Redesigning a nanobody one swap at a time

The target was methylated-DNA--[protein]-cysteine S-methyltransferase from Acholeplasmataceae.

Target sequence: MLYYDLYTYKSWQFLILASDFGLRSIDLYDNQDLSSYMKLDIKTRVFKDALNDYFKGIPFPSDLKLDLLGTDFQKKVWQALLTIPFGKTRSYKDIAQAIGSPKAYQAVGNAVGKNPILVCVPCHRIITADGHLGGFSSDIQLKIELLNLEGSSFI

Starting nanobody: QVQLVETGGGLVQAGGSLRLSCATSGFIKGANAMGWYRQAPGKERELVASIFLSGLIVYADSVKGRFTISRDNAKNTISLEMNSLKPDDTAVYYCNIKTSGYRGYENWGQGTQVTVSS

Predicted structure:
């Protein structure tokens, strides 16, 4: 069973999905069908509150339970993303090194792009080694907003 | 604020074993990653092993099956059991903790030398 809630920040609306095991997904909401999900506040409130606090400049708690579904390689990449501090950035090379696969740049980029939990798993903190924004699978304006909120530098 | 001290390095013959330990002055329970890196002279620092907050463990390909990383949250220690050591394992080994909060980028120890003679 997946439980949902919606969260609005400026012009962006986020769909929050939680399972009984933890936070499954945060994605941009664009009127997707919610009929297979249940609206049950007790199941999603901790994640909605954490997202609300994030937009007030408070990092996500490190002890939030995440329900990450993916390949072993994808999970390694997403776990390495979670090590990037609020207000700091890393490159794809930094992530490849952190997961013990130092030449796997393209595979790391693919896994970063498949991040299931926007904002919380901080794919927006990946920029190129020379400081350019690079790709962002969701919304480049959202990436800019998140980096500015965190006080991060980019070109 | 969090201090990391590595112990257990030394000289060992090829095929031998060592156990490295890292004592921390702070809590490791909430760290997003913790582990060991190494650096040989003239080379870049490379990952040896890490434990992520989820419990997921990664190893460098060169050490898989020979090295085992573990943690003890109650004692705030991180350990690396190194077996079947090779001369290529000779390096300074660094303990590392990564947090994603407001403070600290990465915390590193001073390192401990491991030398594997042929």
């Amino acid at each position: 069973m997946l439980y949902y809630d919606l969260y609005t920040y400026k012009s962006w609306q986020f769909l929050i999905l939680a399972s009984d095991f933890g936070l499954r997904s945060i994605d941009l909401y664009d009127n997707q069908d919610l009929s297979s999900y249940m609206k049950l506040d007790i199941k999603t409130r901790v994640f909605k509150d954490a997202l609300n606090d994030y937009f007030k400049g408070i990092p996500f708690p490190s002890d939030l339970k995440l329900d990450l579904l993916g390949t072993d390689f994808q999970k390694k990449v997403w776990q390495a993303l979670l090590t990037i501090p609020f207000g700091k950035t890393r490159s794809y090379k930094d992530i490849a090194q952190a997961i013990g696969s130092p030449k796997a740049y393209q595979a790391v980029g693919n896994a970063v792009g498949k991040n299931p939990i926007l904002v919380c798993v901080p794919c927006h903190r990946i920029i190129t080694a020379d400081g350019h924004l690079g790709g962002f699978s969701s919304d480049i304006q959202l990436k800019i907003e998140l980096l500015n909120l965190e006080g991060s530098s980019f070109i | 604020q969090v201090q990391l001290v590595e112990t257990g390095g030394g000289l060992v013959q090829a095929g031998g074993s060592l156990r490295l330990s890292c004592a921390t002055s702070g809590f490791i329970k909430g760290a997003n990653a913790m582990g060991w890196y190494r650096q040989a002279p003239g080379k870049e620092r490379e990952l040896v092993a890490s434990i992520f907050l989820s419990g997921l463990i990664v190893y460098a390909d060169s050490v898989k099956g020979r090295f085992t990383i573990s943690r003890d949250n109650a004692k705030n220690t991180i350990s690396l059991e190194m077996n079947s050591l090779k001369p290529d394992d000779t390096a300074v080994y660094y303990c590392n903790i990564k947090t994603s909060g407001y403070r600290g980028y990465e915390n590193w120890g001073q390192g401990t030398q491991v030398t594997v003679s042929s």

All structures and outcomes here were computed rather than measured in an experiment.

The first design made two swaps in the binder's CDR3 loop, K98I and S100V. Both original residues rested against T83 on a target helix, and S100 also formed a backbone hydrogen bond with the target's F86. Once the swaps were in the sequence, predicted affinity was higher, and this design became the reference, the best so far and the base for further swaps. Both new side chains met T83, and V100 added the target's P85 while losing the hydrogen bond. Nonpolar packing may have outweighed that loss, though neither swap could take the credit alone.

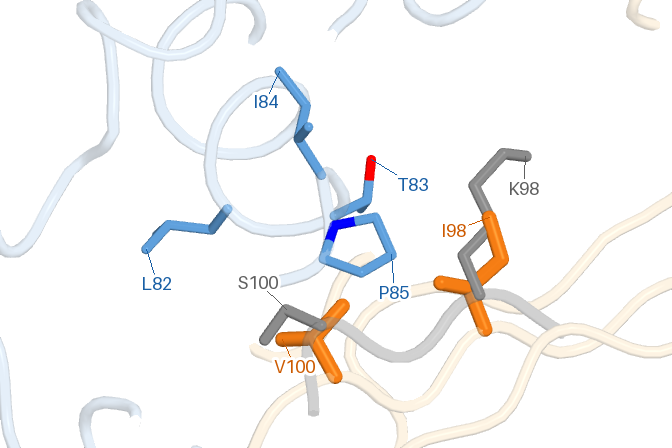
K98I and S100V beside target T83 and P85, with old side chains in gray, new ones in orange and target residues in blue. Each close-up shows one of several predicted models, with close polar atoms joined by dashes; the text goes by what most predictions agree on, which may be fewer bonds.

Next, I98K restored lysine where isoleucine had touched the target's T83. With it, the modelled binder held the target less firmly, so I98 stayed. Lysine still reached T83, but isoleucine's branched, uncharged side chain probably suited the threonine's methyl group better. This reversal showed that position 98 mattered in its own right.

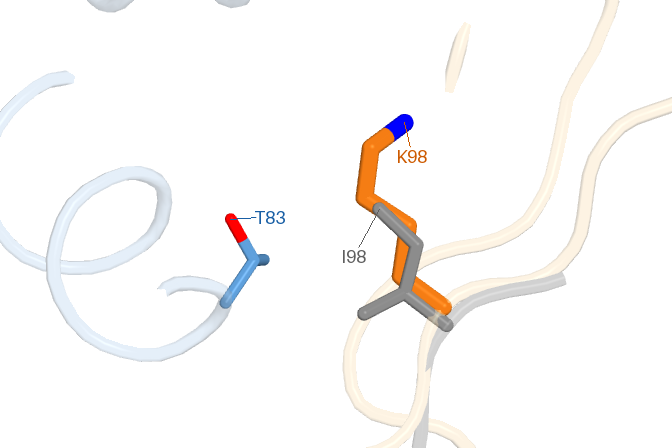
I98K beside target T83.

V100H put histidine in place of the valine lying against the target's T83 and P85. After this swap, the binder showed a large loss in predicted affinity relative to the reference. Histidine only grazed the target's F60, S62 and L82, suggesting that its larger, more polar ring could not settle where valine had.

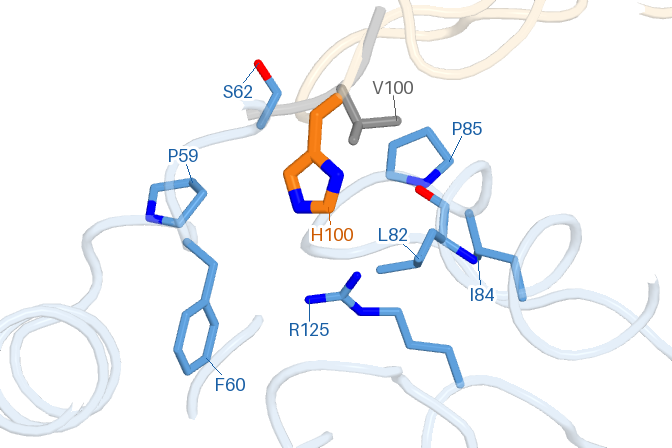
V100H with target F60, S62, L82 and P85.

In CDR2, V58A trimmed a side chain that touched the target's K76 and I99. The computed result was an improvement, and this design became the reference. Alanine kept both partners, so the contacts alone did not explain the gain. A smaller residue may have sat more comfortably against this helical surface.

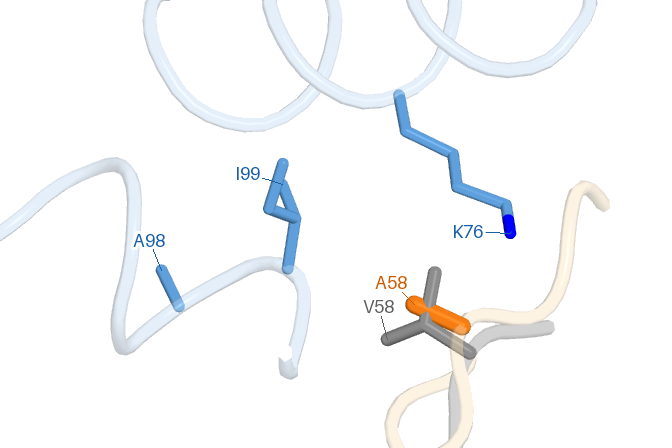
V58A with target K76 and I99.

Y102F removed the hydroxyl from a CDR3 tyrosine that brushed the target's P59. In short, the prediction was little or no change, and tyrosine stayed. Phenylalanine made the same faint contact, so the hydroxyl seemed to contribute little.

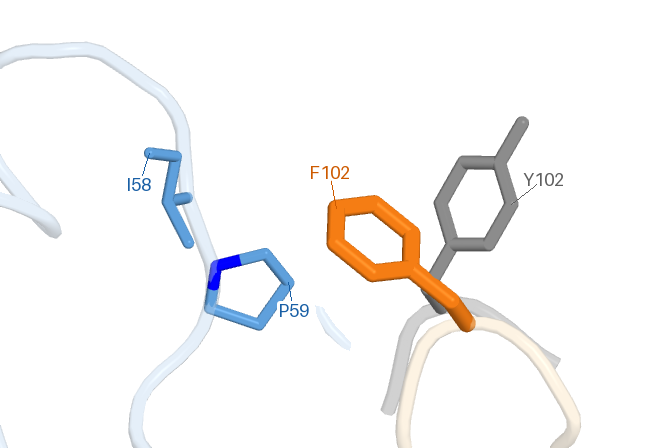
Y102F near target I58 and P59.

L56W and A58F enlarged two CDR2 residues together. The leucine had lain against the target's K75 and K76, and the alanine against K76 and I99. Once both rings were in place, expected affinity was much lower. The binder had no reliable placement on the target. Crowding was a plausible cause, but the two swaps could not be judged separately.

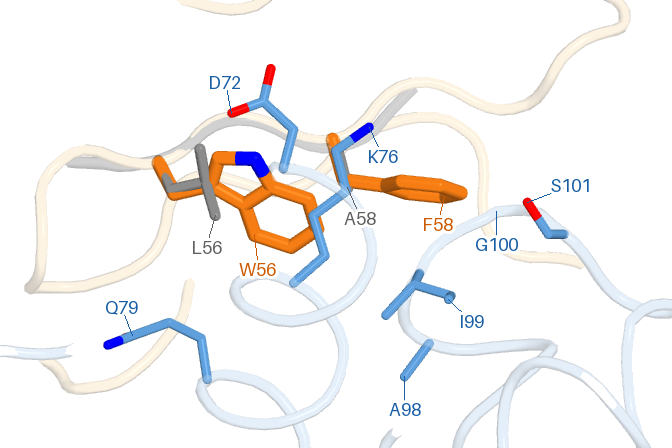
L56W and A58F overlaid on the reference pose, near target K76, Q79 and I99.

V100G removed the side chain that covered the target's T83 and P85. With glycine, the binder was predicted to hold the target far less firmly. The position no longer made any stable contact. Losing the nonpolar surface probably hurt, and glycine may also have loosened the loop.

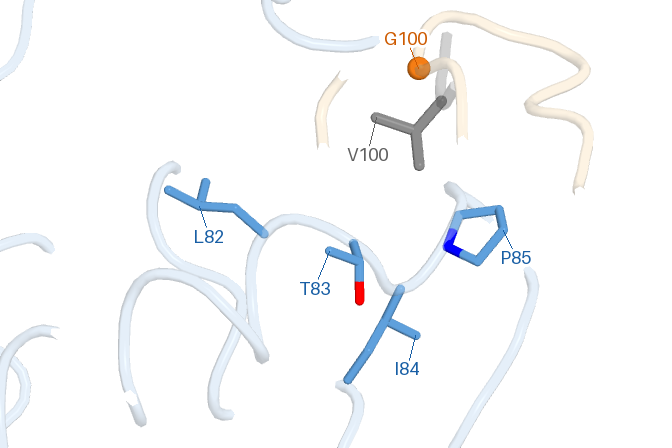
V100G beside target T83 and P85.

F52T replaced a CDR2 ring that spanned Q79, A80 and T83 on the target's helix. After the swap, computed affinity fell far below that of the reference. No dependable binding arrangement emerged. Threonine was presumably too small and polar to stand in for a broad, flat surface.

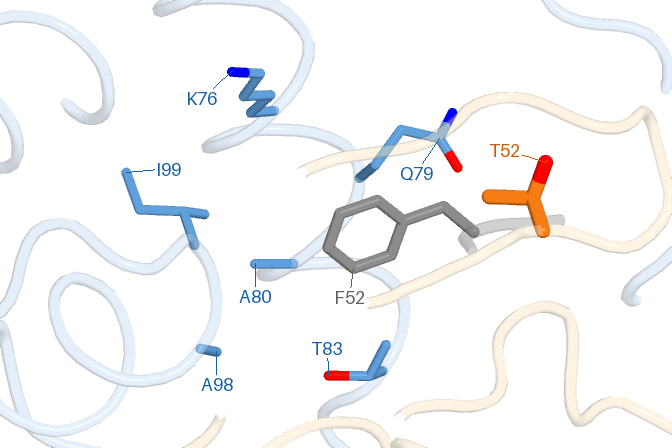
F52T overlaid on the reference pose, near target Q79, A80 and T83.

V100M exchanged the valine on the target's T83 and P85 for a longer, flexible nonpolar residue. The prediction was a large step back from the reference. Methionine touched the target's T83, I84 and P85 and made a backbone hydrogen bond to S62. Elsewhere, though, the binder's N32 lost its hydrogen bond to the target's L82 backbone, and both N32 and F52 came away from T83. The longer side chain seemed to gain contacts at its neighbours' expense.

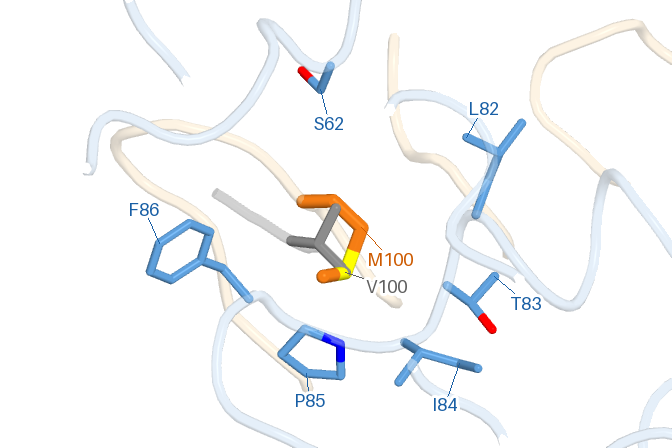
V100M with target S62, T83, I84 and P85.

A58M lengthened the small residue facing the target's K76 and I99. The short version was much worse predicted binding. The complex could not be modelled with confidence. Since alanine had also beaten valine, the likely reason was a lack of room.

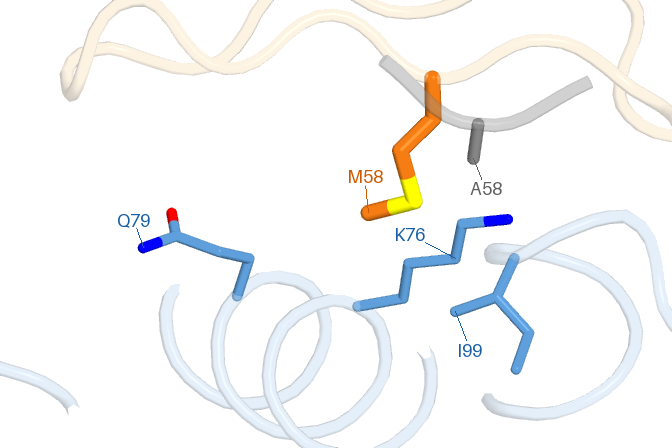
A58M with target K76, Q79 and I99.

I98S put a small polar residue where isoleucine met the target's T83. Once serine was in the sequence, predicted affinity was far lower. It scarcely reached T83, and closer contact between the binder's Y102 and the target's P59 did not compensate. Like the lysine result, this pointed to a need for nonpolar bulk at position 98.

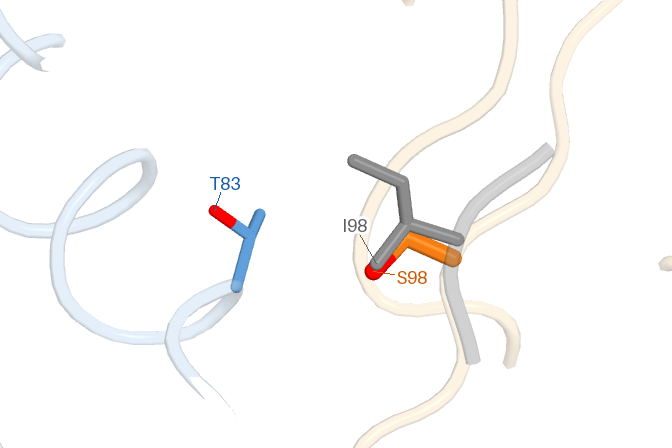
I98S beside target T83.

F52D placed a negative charge where the ring had covered the target's Q79, A80 and T83. With aspartate, the modelled binder held on much less firmly. Its position on the target was uncertain. As with threonine, the missing ring was the likely problem, perhaps compounded by the cost of burying a charge.

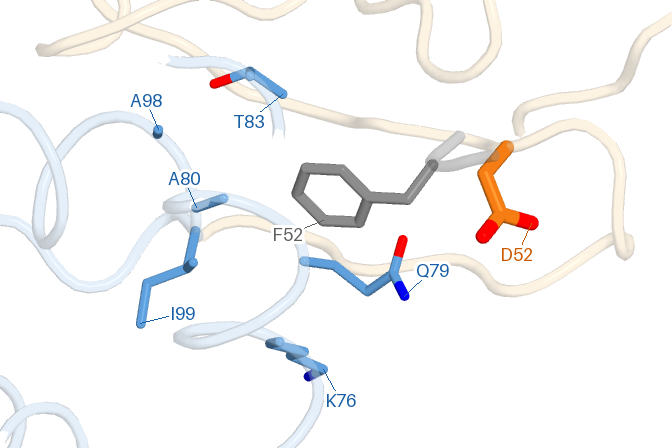
F52D overlaid on the reference pose, near target Q79, A80 and T83.

L56R replaced the leucine against the target's K75 and K76 with arginine. Afterwards, the binder showed a steep loss in expected affinity. There was no trustworthy pose to inspect. Leucine could use the hydrocarbon stems of the lysines, whereas arginine probably brought unwelcome length and a positive charge close to theirs.

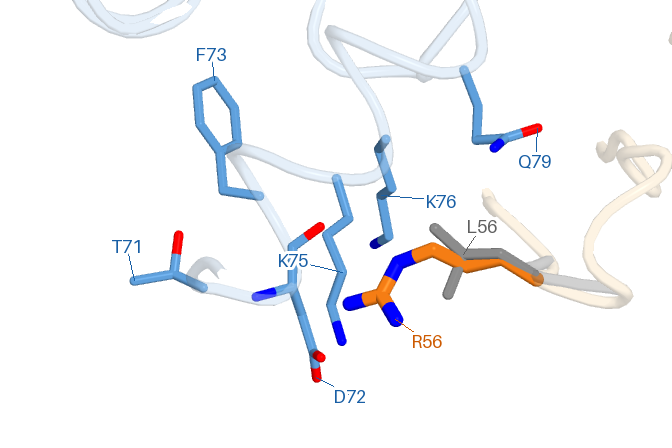
L56R overlaid on the reference pose, near target D72, K75 and K76.

L53Q and Y102I changed two lightly engaged residues: the CDR2 leucine skimmed the target's S62 and Q79, and the tyrosine skimmed P59. The computed result was about level with the reference, and neither swap was kept. Q53 hydrogen-bonded to the S62 backbone, the backbones of Q53 and its neighbour S54 bonded to Q79, and I102 met the target's I58. Meanwhile, the binder's L47, F52 and A58 lost contact with the target's G100, T83 and K76, respectively. The gains and losses may have cancelled.

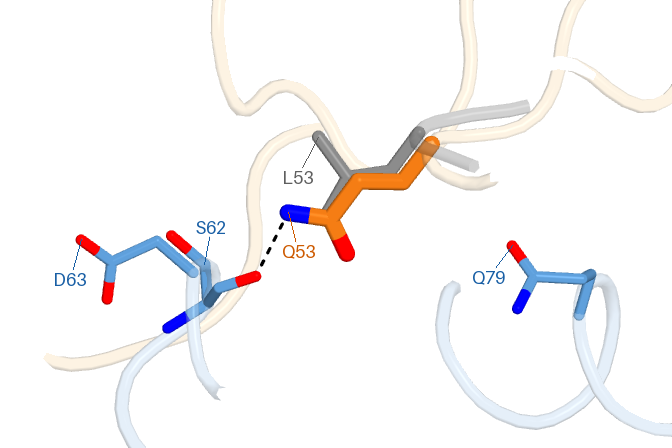
L53Q with target S62, D63 and Q79.

L56F put an aromatic ring in place of the leucine on the target's K75 and K76. Put briefly, binding was predicted to be much worse. Phenylalanine kept only K76, although the binder's R45 gained a backbone hydrogen bond to the target's Q97. Being nonpolar was apparently not enough here, and the rigid ring may have fitted poorly along the lysines.

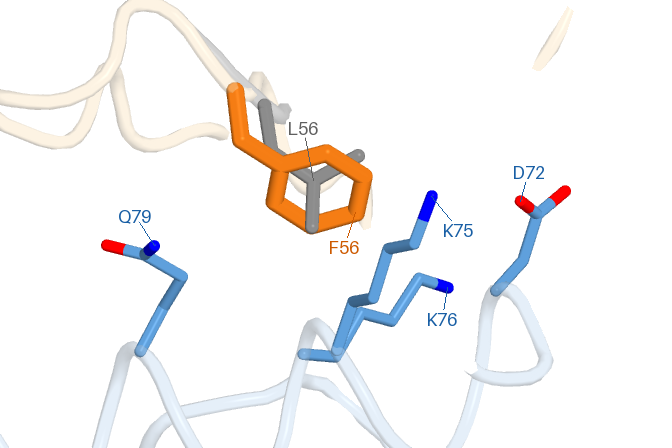
L56F with target K75 and K76.

F52I and Y102Q replaced both the ring on the target's Q79, A80 and T83 and the tyrosine near its P59. Once both were in, computed affinity was far lower. The binder sat differently, with I52 touching only Q79 and Q102 just reaching the target's R90. Losing F52 was the likelier cause given the other swaps there, though this pair did not isolate it.

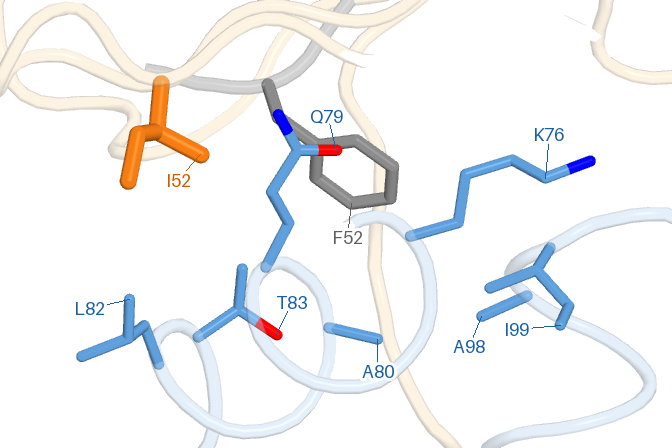
F52I with target Q79, A80 and T83.

G104F added a ring at a CDR3 glycine that had no lasting contact with the target. With it, the binder was predicted to hold the target more firmly, and this design became the reference. F104 lay against the target's P85, while the binder's F52 lost touch with T83. Aromatic rings often pack well on proline, which probably explained the net gain.

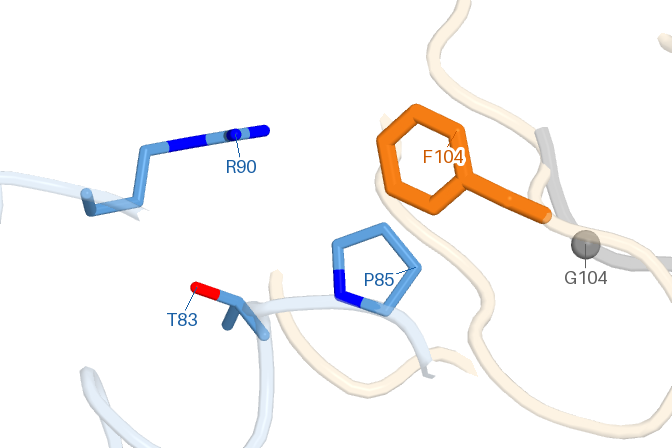
G104F with target T83, P85 and R90.

L56V shortened the leucine resting on the target's K75 and K76. After this swap, predicted affinity roughly matched the reference, so leucine stayed. Valine touched the target's K76 and Q79, the binder's F52 regained T83, and its S54 hydrogen-bonded to Q79. The site seemed to tolerate a smaller aliphatic residue far better than a bulkier or positively charged one.

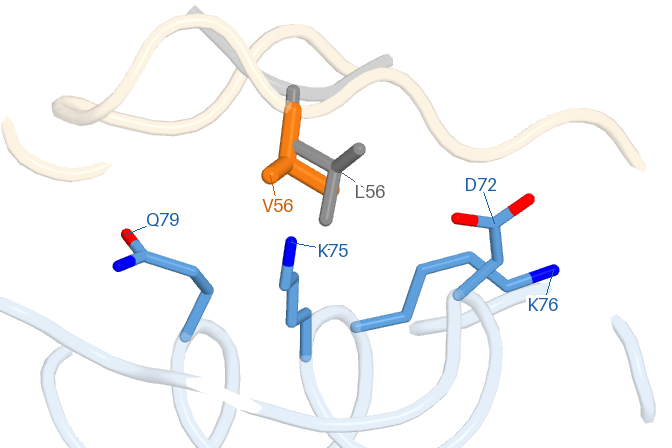
L56V with target K75, K76 and Q79.

The best design overall carried V58A, K98I, S100V and G104F. It was predicted to bind far better than the starting nanobody, with a confidently modelled interface.

Final sequence: QVQLVETGGGLVQAGGSLRLSCATSGFIKGANAMGWYRQAPGKERELVASIFLSGLIAYADSVKGRFTISRDNAKNTISLEMNSLKPDDTAVYYCNIITVGYRFYENWGQGTQVTVSS

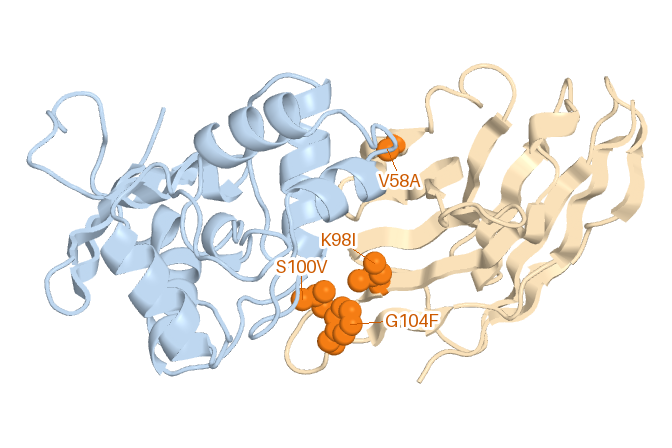
The whole final complex, with the target in pale blue, the binder in pale orange and side chains that differ from the start as orange spheres.

Against this target, the predictions favored nonpolar side chains of closely matched size. In CDR2, that meant phenylalanine at 52 over the target's Q79 and A80, leucine or valine at 56 beside K76, and a small alanine at 58 against K76 and I99. In CDR3, it meant isoleucine at 98 and valine at 100 on the target's T83 and P85 patch, with phenylalanine at 104 also covering the proline. Positions 53 and 102 appeared more forgiving.

Unchanged binder residues completed the modelled interface. N32 bonded to the target's L82 backbone, framework L47 lay against its I99 and G100, and framework E44 made a salt bridge with its K93 and a hydrogen bond to Q97. The predictions argued against giving up the ring at 52, adding bulk or positive charge at 56, enlarging 58, making 98 polar, or trading the valine at 100 for glycine or something longer. Extra contacts alone were a poor guide, since a side chain could gain them while its neighbours lost theirs.